The target is a Knr4/Smi1-like domain-containing protein from an unclassified Chryseobacterium.

Target sequence: MKKVIFINKGLNNEDIKAVKCVDDKYMLLSYFVGQFRFLDDIQEVIDDLENVKNGLQTWGDIIYPLGNNWDIGYGNGSLDVENNVAYFLTGNKYNKSFKIPIQEFIDIMKDWKVFMT

Starting nanobody, numbered sequentially along the chain: QVQLQESGGGLVMTGGSLRLSCAVSGRTESIPIMAWFRQAPGKEREFVSGMRLPPRETYSADSVKDRFTISRDKTKNTVYLQMNSLKPEDTAVYYCAALRSDYEDVTFSPSRVDYWGQGTQVTVSS

The predicted pose of the binder on its target:
């Protein structure tokens, strides 16, 4: 069962692409994915996750630089990756924390890149 | 803890250009927002330019908007401030700043800064 869907918002004759969660418990996933609006940024997240999955880097190695991969913007939460699991951690009382397998997360990011192409 | 080290300051003539660098190290937490502030003699520290990622957005004070550009090089853990068309009123100590939290509205005031660099002097002569 998909956790997010990608939509086109046709507002004011403009094509605005967005990410919607299918269940409110996955709100942080939709926020994280949808905050990447440039193809090279999306690819960077994919590459970082692949490197962590393949044991080439730890999550700590990736997020120490001027990285953009652990914040779910506007104070909504943060991302932590450990033991090939992605943990979406809430920063407020309105959103839920949850976890998904890293491969599912990578696949979602790849699908988002295709949709944004 | 985060450490910020500025470099690239110096003396430059009016109309000249200068590129400041801010090396970022000691990263135990997320830093979505990086900024430059400056303090001229006898004045309060003021916002110059900032950036956030994600989403990818940049911000500038009106006084420098068309002249200064903030950027980053993730592979070098460095933030830059490219300063063009420099004027004597740009003379100040320039500070690199990091903001850990990302609020709905990005507000650039000195009280919102979590980490400061040591500063680098920029002097623009007539």
């Amino acid at each position: 069962m998909k956790k997010v869907i990608f939509i086109n918002k046709g507002l004011n004759n403009e094509d605005i692409k967005a990410v919607k969660c299918v269940d409110d418990k996955y709100m942080l996933l939709s926020y994280f994915v949808g905050q990447f609006r440039f193809l090279d940024d999306i690819q960077e997240v994919i590459d970082d996750l692949e490197n962590v999955k393949n044991g080439l880097q730890t999550w700590g190695d990736i997020i120490y630089p001027l990285g953009n991969n652990w914040d779910i913007g506007y104070g909504n939460g943060s991302l932590d990756v450990e033991n090939n699991v992605a943990y979406f951690l809430t920063g407020n009382k309105y959103n839920k924390s949850f976890k998904i397998p890293i491969q599912e997360f990578i696949d979602i990011m790849k699908d988002w890149k295709v949709f944004m192409t | 803890q985060v450490q910020l080290q500025e470099s690239g300051g110096g003396l430059v003539m009016t109309g000249g250009s200068l590129r400041l660098s801010c090396a970022v190290s000691g990263r135990t937490e997320s830093i979505p927002i990086m900024a430059w502030f400056r303090q001229a003699p006898g004045k309060e520290r003021e916002f110059v330019s900032g950036m956030r990622l994600p989403p990818r957005e940049t911000y500038s004070a009106d006084s420098v908007k068309d002249r200064f550009t903030i950027s980053r090089d993730k592979t070098k853990n460095t933030v830059y401030l490219q300063m063009n068309s420099l004027k004597p009123e740009d003379t100040a100590v320039y500070y690199c700043a990091a903001l850990r939290s990302d609020y709905e509205d990005v507000t650039f005031s000195p009280s919102r800064v979590d980490y400061w660099g040591q500063g680098t002097q920029v002097t623009v002569s007539s």

Every structure and binding effect described here is a model's prediction, and none is an experimental finding.

## Lysine at 56

If R56K were made, would you call the result a stronger or weaker binder? Weaker, by prediction. In the starting design, Arg56 in the binder's CDR2 loop rests against target Phe38 and forms salt bridges with target Asp40 and Asp41. Lysine keeps the charge, yet the variant has no reliable bound structure. In this setting, arginine's broad guanidinium group may offer something that charge alone does not.

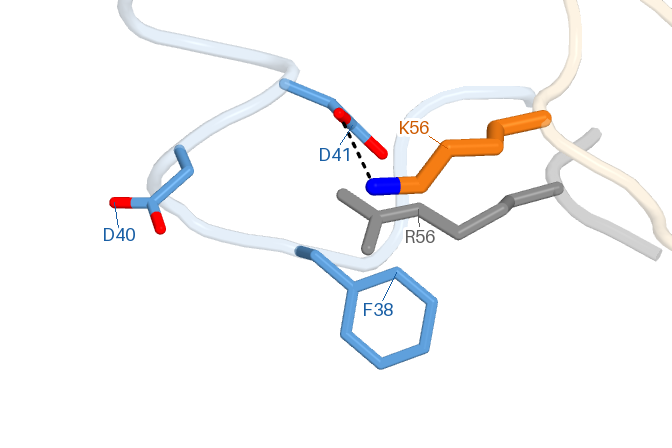
R56K beside target Phe38, Asp40 and Asp41, with the old side chain gray, the new one orange and target residues blue. The close-ups each come from a single predicted structure, whose polar contacts are dashed; the text counts only contacts that most of the models share.

## Isoleucine at 29

If you tried E29I in the binder, what would you anticipate for binding? A predicted decline. Glu29, in CDR1, has no steady contact with the target, but with a hydrophobic isoleucine there the binder's placement becomes uncertain. The contacts do not explain why.

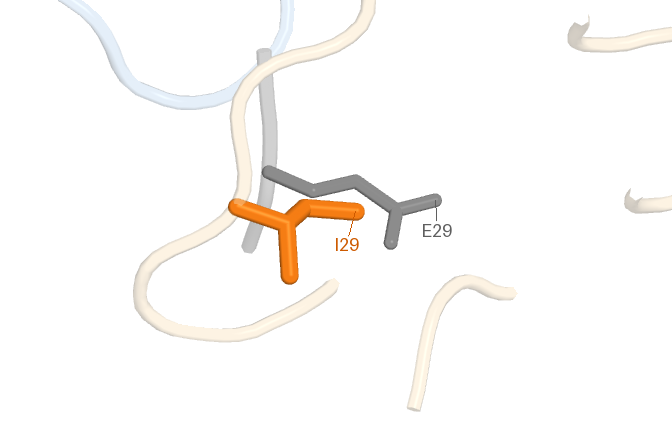
E29I, with no target residue near enough to be drawn.

## Aspartate at 55

How would binding shift if the binder took on P55D? It would likely weaken. Pro55 in CDR2 lies against target Tyr74, and the aspartate variant finds no convincing fit. Trading a rigid, nonpolar ring for a charged side chain may disturb both that contact and the loop's shape.

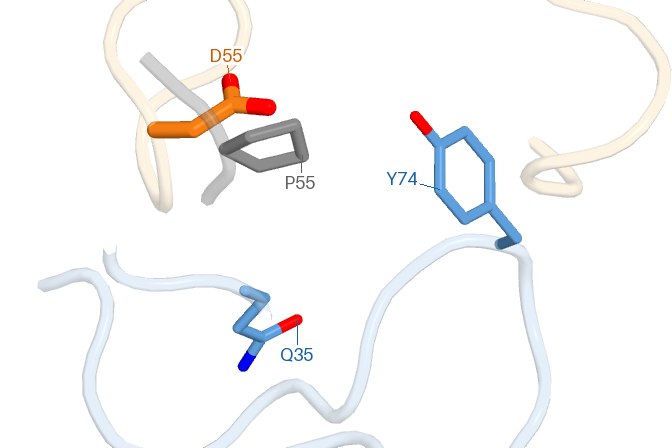
P55D laid onto the earlier design's pose, near target Gln35 and Tyr74.

## Tyrosine at 27

Would R27Y make a stronger or weaker binder? The prediction is weaker. Arg27 in CDR1 hydrogen-bonds to the backbone of target Tyr64 and leans on that residue and its neighbour Pro65. With tyrosine, no dependable complex emerges, perhaps because a stiff, neutral ring cannot stand in for a flexible, charged chain.

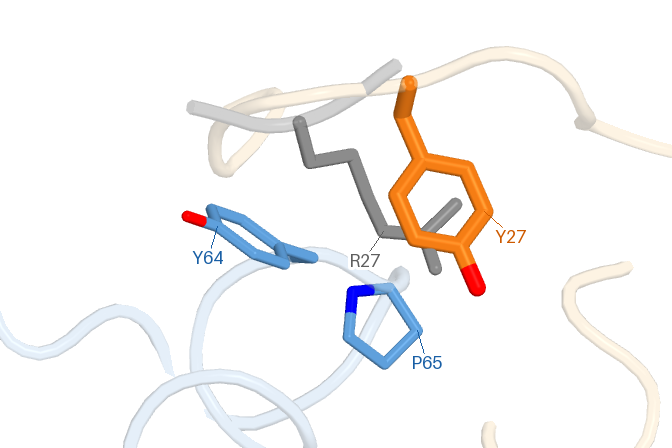
R27Y beside target Tyr64 and Pro65.

## Glycine at 56

What would you anticipate from R56G? A decline in modelled binding. Glycine removes the CDR2 side chain that reaches target Phe38, Asp40 and Asp41, and it may also loosen the loop. The variant cannot be placed with confidence, and the starting design remains the running best.

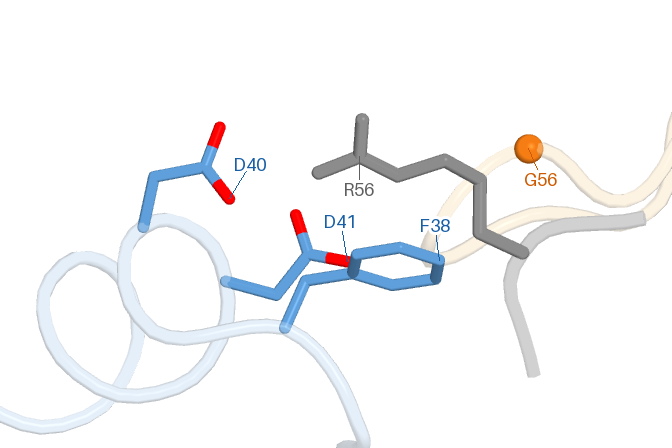
R56G laid onto the earlier design's pose, near target Phe38, Asp40 and Asp41.

## Asparagine at 102

How would binding shift with D102N? It is predicted to strengthen greatly, and this variant becomes the running best. Asp102 in CDR3 sits against target Tyr74. Asparagine keeps that contact and adds a hydrogen bond to target Asp71. The side chains are similar in size, so the likely explanation is that an acid repelled by Asp71 has become a neutral amide able to donate to it.

CDR1 gains as well: binder Ser30 now hydrogen-bonds to the backbone of target Ile63, and binder Ile31 makes a backbone-to-backbone hydrogen bond with target Pro65.

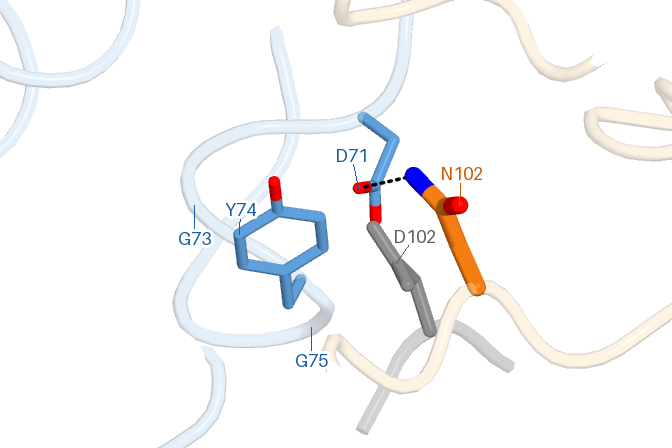
D102N among target Asp71, Gly73, Tyr74 and Gly75.

## Positions 26, 30 and 31

If G26M, S30D and I31F were made together in CDR1, would you call the result stronger or weaker? Far weaker, by prediction, with no trustworthy bound structure.

In the running best, binder Gly26 only grazes target Tyr64 and Pro65, while binder Ile31 bonds to Pro65 through its backbone. Binder Ser30 is closely engaged, hydrogen-bonding to target Trp70 and the backbone of Ile63 and Gly67 while nestling against Tyr64 and Trp70. Aspartate could fit badly there, since it lacks serine's donor hydroxyl, but no single substitution can be blamed.

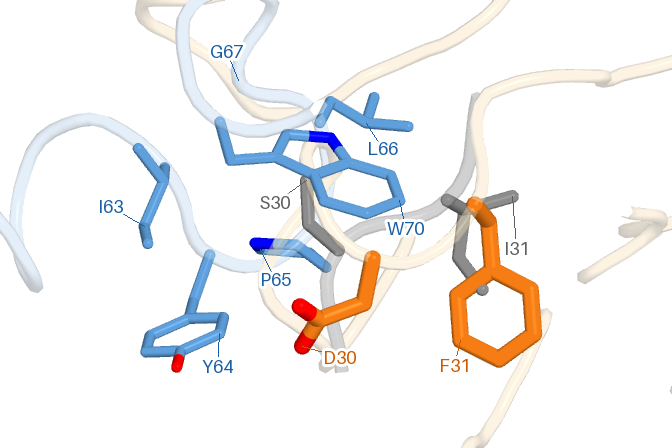
S30D and I31F laid onto the earlier design's pose, near target Ile63 through Gly67 and Trp70.

## Lysine at 52

If you tried R52K, what outcome would you anticipate? A steep decline in predicted binding. Arg52 in CDR2 lies against target Tyr74, and with lysine the complex is no longer well defined. Arginine's flat end group generally pairs well with an aromatic ring, and lysine's small amine may be a poor replacement.

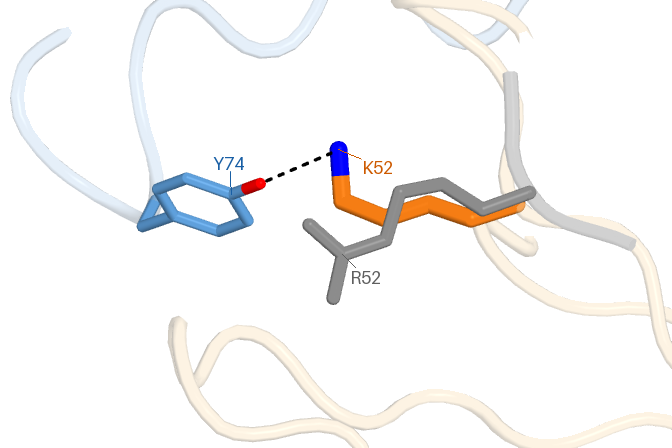
R52K beside target Tyr74.

## Phenylalanine at 56

How would binding shift if the binder took on R56F? It would likely weaken sharply. Binder Arg56 here touches target Phe38 and Asp41 and is salt-bridged to Asp40 and Asp41. Phenylalanine might suit Phe38, but it offers the acids neither charge nor a donor, which may be why this variant finds no clear way to dock.

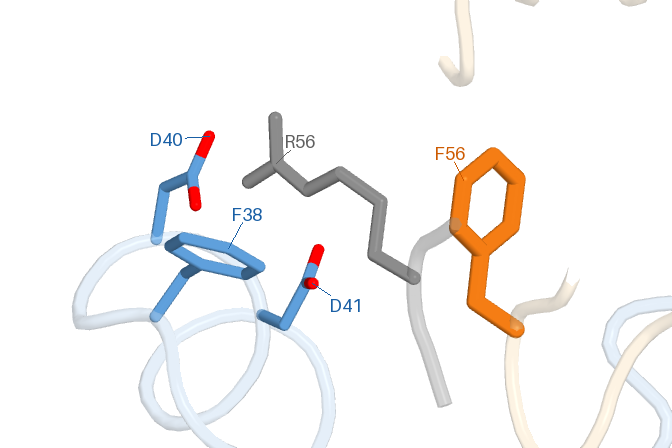
R56F beside target Phe38, Asp40 and Asp41.

## Methionine at 54

Would P54M give a stronger or weaker binder? Stronger, by prediction, and it joins D102N in the running best. Pro54 in CDR2 touches target Gln35, Phe36 and Asn68. Methionine keeps Phe36 and Asn68, reaches target Asp41 and Glu44, and hydrogen-bonds to Asn68 through its own backbone. A longer side chain and a backbone freed from proline's ring probably fit this surface better.

The neighbours adjust too. Binder Leu53 moves from target Asn68 to Leu66, binder Pro55 moves from target Tyr74 to Gln35 and Phe36, and binder Arg56 leaves target Phe38.

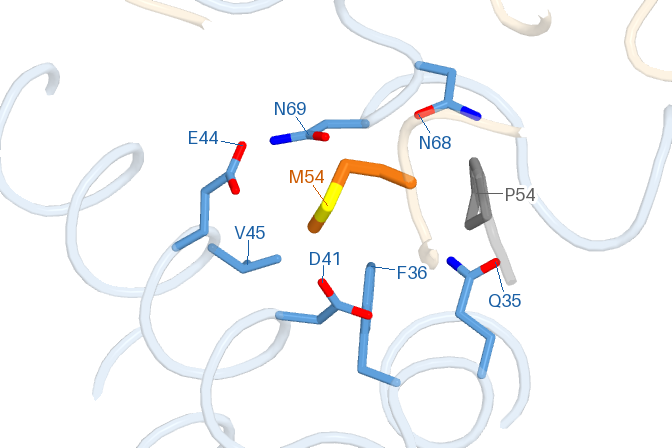
P54M among target Gln35, Phe36, Asp41, Glu44, Val45, Asn68 and Asn69.

## Tyrosine at 29

What would you anticipate from E29Y? A large decline in computed binding. Glutamate and tyrosine alike only brush target Tyr64 and Pro65, so the damage seems indirect. Binder Arg27 comes away from target Tyr64, and hydrogen bonds are lost from binder Ser30 to target Gly67 and from binder Met54 to target Asn68. A new contact between binder Lys74 and target Gly67 apparently does not compensate.

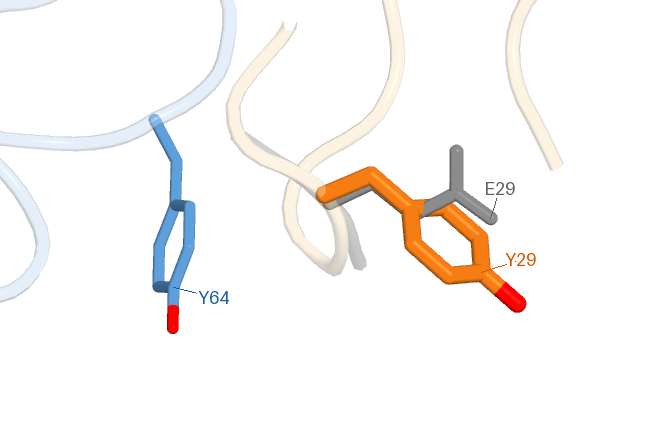
E29Y beside target Tyr64.

## Arginine at 28

How would binding shift with T28R? It is expected to weaken. Thr28 in CDR1 hardly reaches target Tyr64, whereas arginine rests on it, hydrogen-bonds to the backbone of target Gly60 and forms a salt bridge with target Asp61. But binder Arg27 loses its own hold on Asp61 and Tyr64, and binder Ser30 loses its bond to target Ile63. The new arginine seems largely to take over its neighbour's partners, so its contacts need not be a net gain.

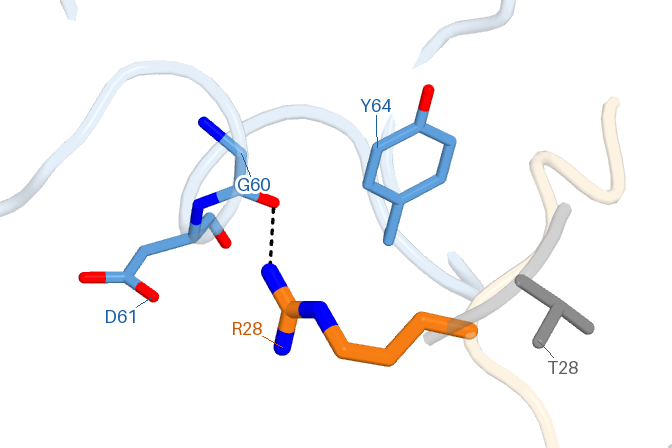
T28R beside target Gly60, Asp61 and Tyr64.

## Positions 26, 55 and 103

If G26R, P55N and Y103G were made together, would you call the result stronger or weaker? Far weaker is the prediction, and the binding geometry becomes uncertain. Gly26 in CDR1 only skims target Pro65, as Tyr103 in CDR3 does target Tyr74, while Pro55 in CDR2 sits against target Gln35 and Phe36. Each substitution adds or removes a glycine or proline and could reshape its loop, but their effects cannot be separated.

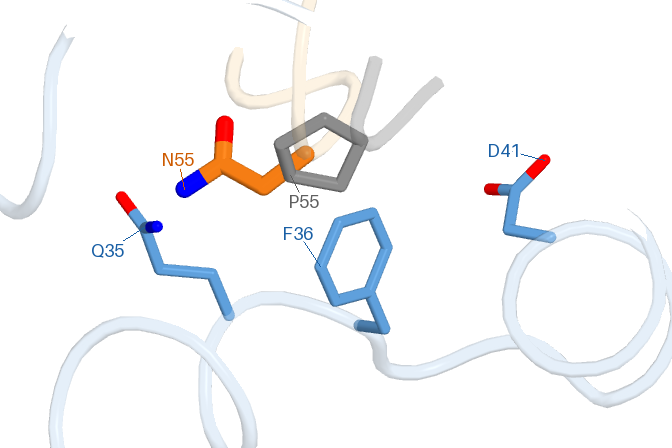
P55N beside target Gln35, Phe36 and Asp41.

## Phenylalanine at 103

If you tried Y103F, what would you anticipate? Essentially no change in predicted binding. Either ring at this CDR3 position makes only glancing contact with target Tyr74, so the hydroxyl appears dispensable. The running best keeps its tyrosine.

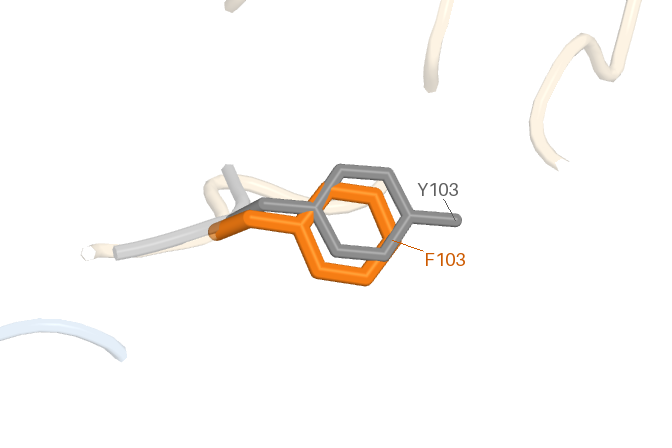
Y103F, with no target residue near enough to be drawn.

## Isoleucine at 102

How would binding shift if the binder took on N102I? It would likely weaken. Binder Asn102 hydrogen-bonds to target Asp71 and lies against target Tyr74. Isoleucine still touches Asp71, but its side chain cannot bond to it, and the Tyr74 contact goes. A hydrocarbon seems a poor partner for this acid.

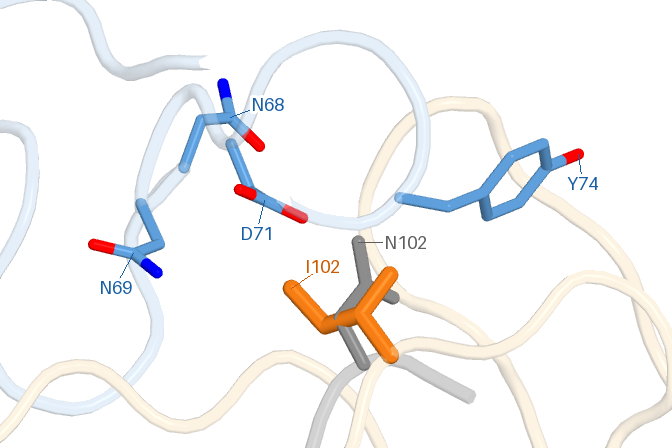
N102I among target Asn68, Asn69, Asp71 and Tyr74.

## Tryptophan at 102

Would N102W make a stronger or weaker binder? Weaker, as modelled. Tryptophan gives up asparagine's contacts with target Asp71 and Tyr74 and finds no lasting replacement. Binder Ile31 gains contact with target Leu66, but binder Arg52 leaves Tyr74, and binder Met54 and Arg72 lose hydrogen bonds to target Asn68 and Leu66, respectively. The large ring may be too bulky for the site.

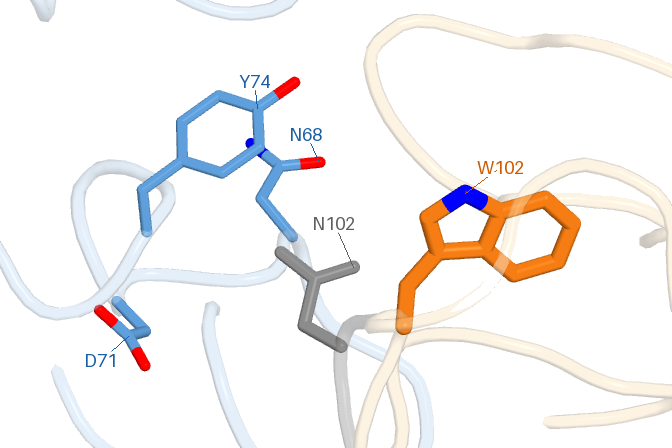
N102W near target Asn68, Asp71 and Tyr74.

## Positions 31, 56 and 101

If you tried I31V, R56K and S101K together, what would you anticipate? A predicted improvement, and all three are kept. Val31 in CDR1 preserves the backbone bond with target Pro65, and Lys101 in CDR3, like the serine before it, has no steady partner. Elsewhere, binder Asn77 gains contact with target Leu66, and binder Arg27 leaves target Tyr64.

R56K alone is unfavourable in the starting design. By now, though, binder Arg56 holds target Asp41 only through its own backbone, and lysine does the same, which may be why it is tolerated. Added positive charge might suit this acidic surface, but the contacts do not clearly explain the gain, and no one substitution can take the credit.

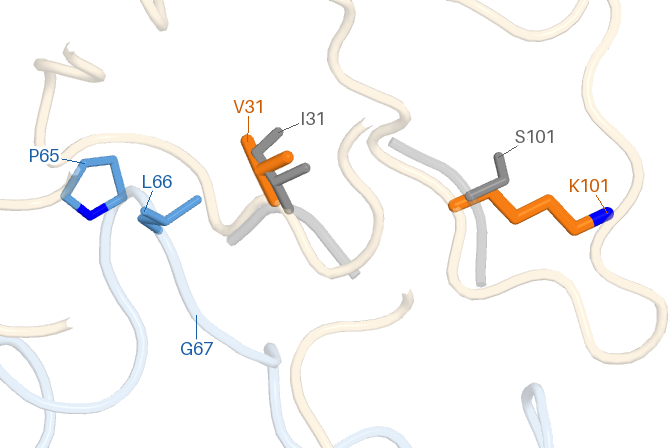
I31V and S101K, shown with target Pro65, Leu66 and Gly67.

## What this target wants

The best design overall carries I31V, P54M, R56K, S101K and D102N. It is predicted to bind far better than the start, with a confidently modelled interface.

Final sequence: QVQLQESGGGLVMTGGSLRLSCAVSGRTESVPIMAWFRQAPGKEREFVSGMRLMPKETYSADSVKDRFTISRDKTKNTVYLQMNSLKPEDTAVYYCAALRKNYEDVTFSPSRVDYWGQGTQVTVSS

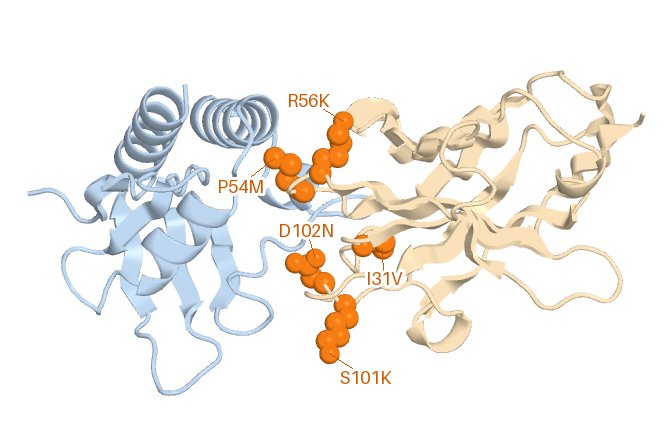
The whole final complex, with the target pale blue, the binder pale orange and the side chains that differ from the start as orange spheres.

The predictions favor a binder that wraps the target loop around Pro65 and Leu66. Binder Val24, Met34, Leu53 and Val79 give Leu66 a hydrophobic surround, joined by Asn77, while the small, polar Ser30 and the backbone of Val31 hydrogen-bond to the loop's backbone. Positive side chains meet the target's acidic helices: binder Arg27 pairs with Asp61, Arg72 with Glu44, and Lys74 with Glu44 and Asp48.

The clearest predicted preferences are a compact, neutral amide at binder position 102, beside target Asp71 and Tyr74, and a flexible methionine at 54, spanning target Phe36, Asp41, Glu44 and Asn68. Binder Asn102 touches Asp71 without a hydrogen bond in the final model, so removing the negative charge may matter as much as that bond.

The predictions also favor keeping binder Arg27, Glu29, Arg52 and Pro55, along with a positive residue at 56, where lysine succeeds only alongside other substitutions. They argue against hydrophobic or bulky side chains at 29 and 102, an acid at 55, and an arginine at 28 that competes with its neighbour.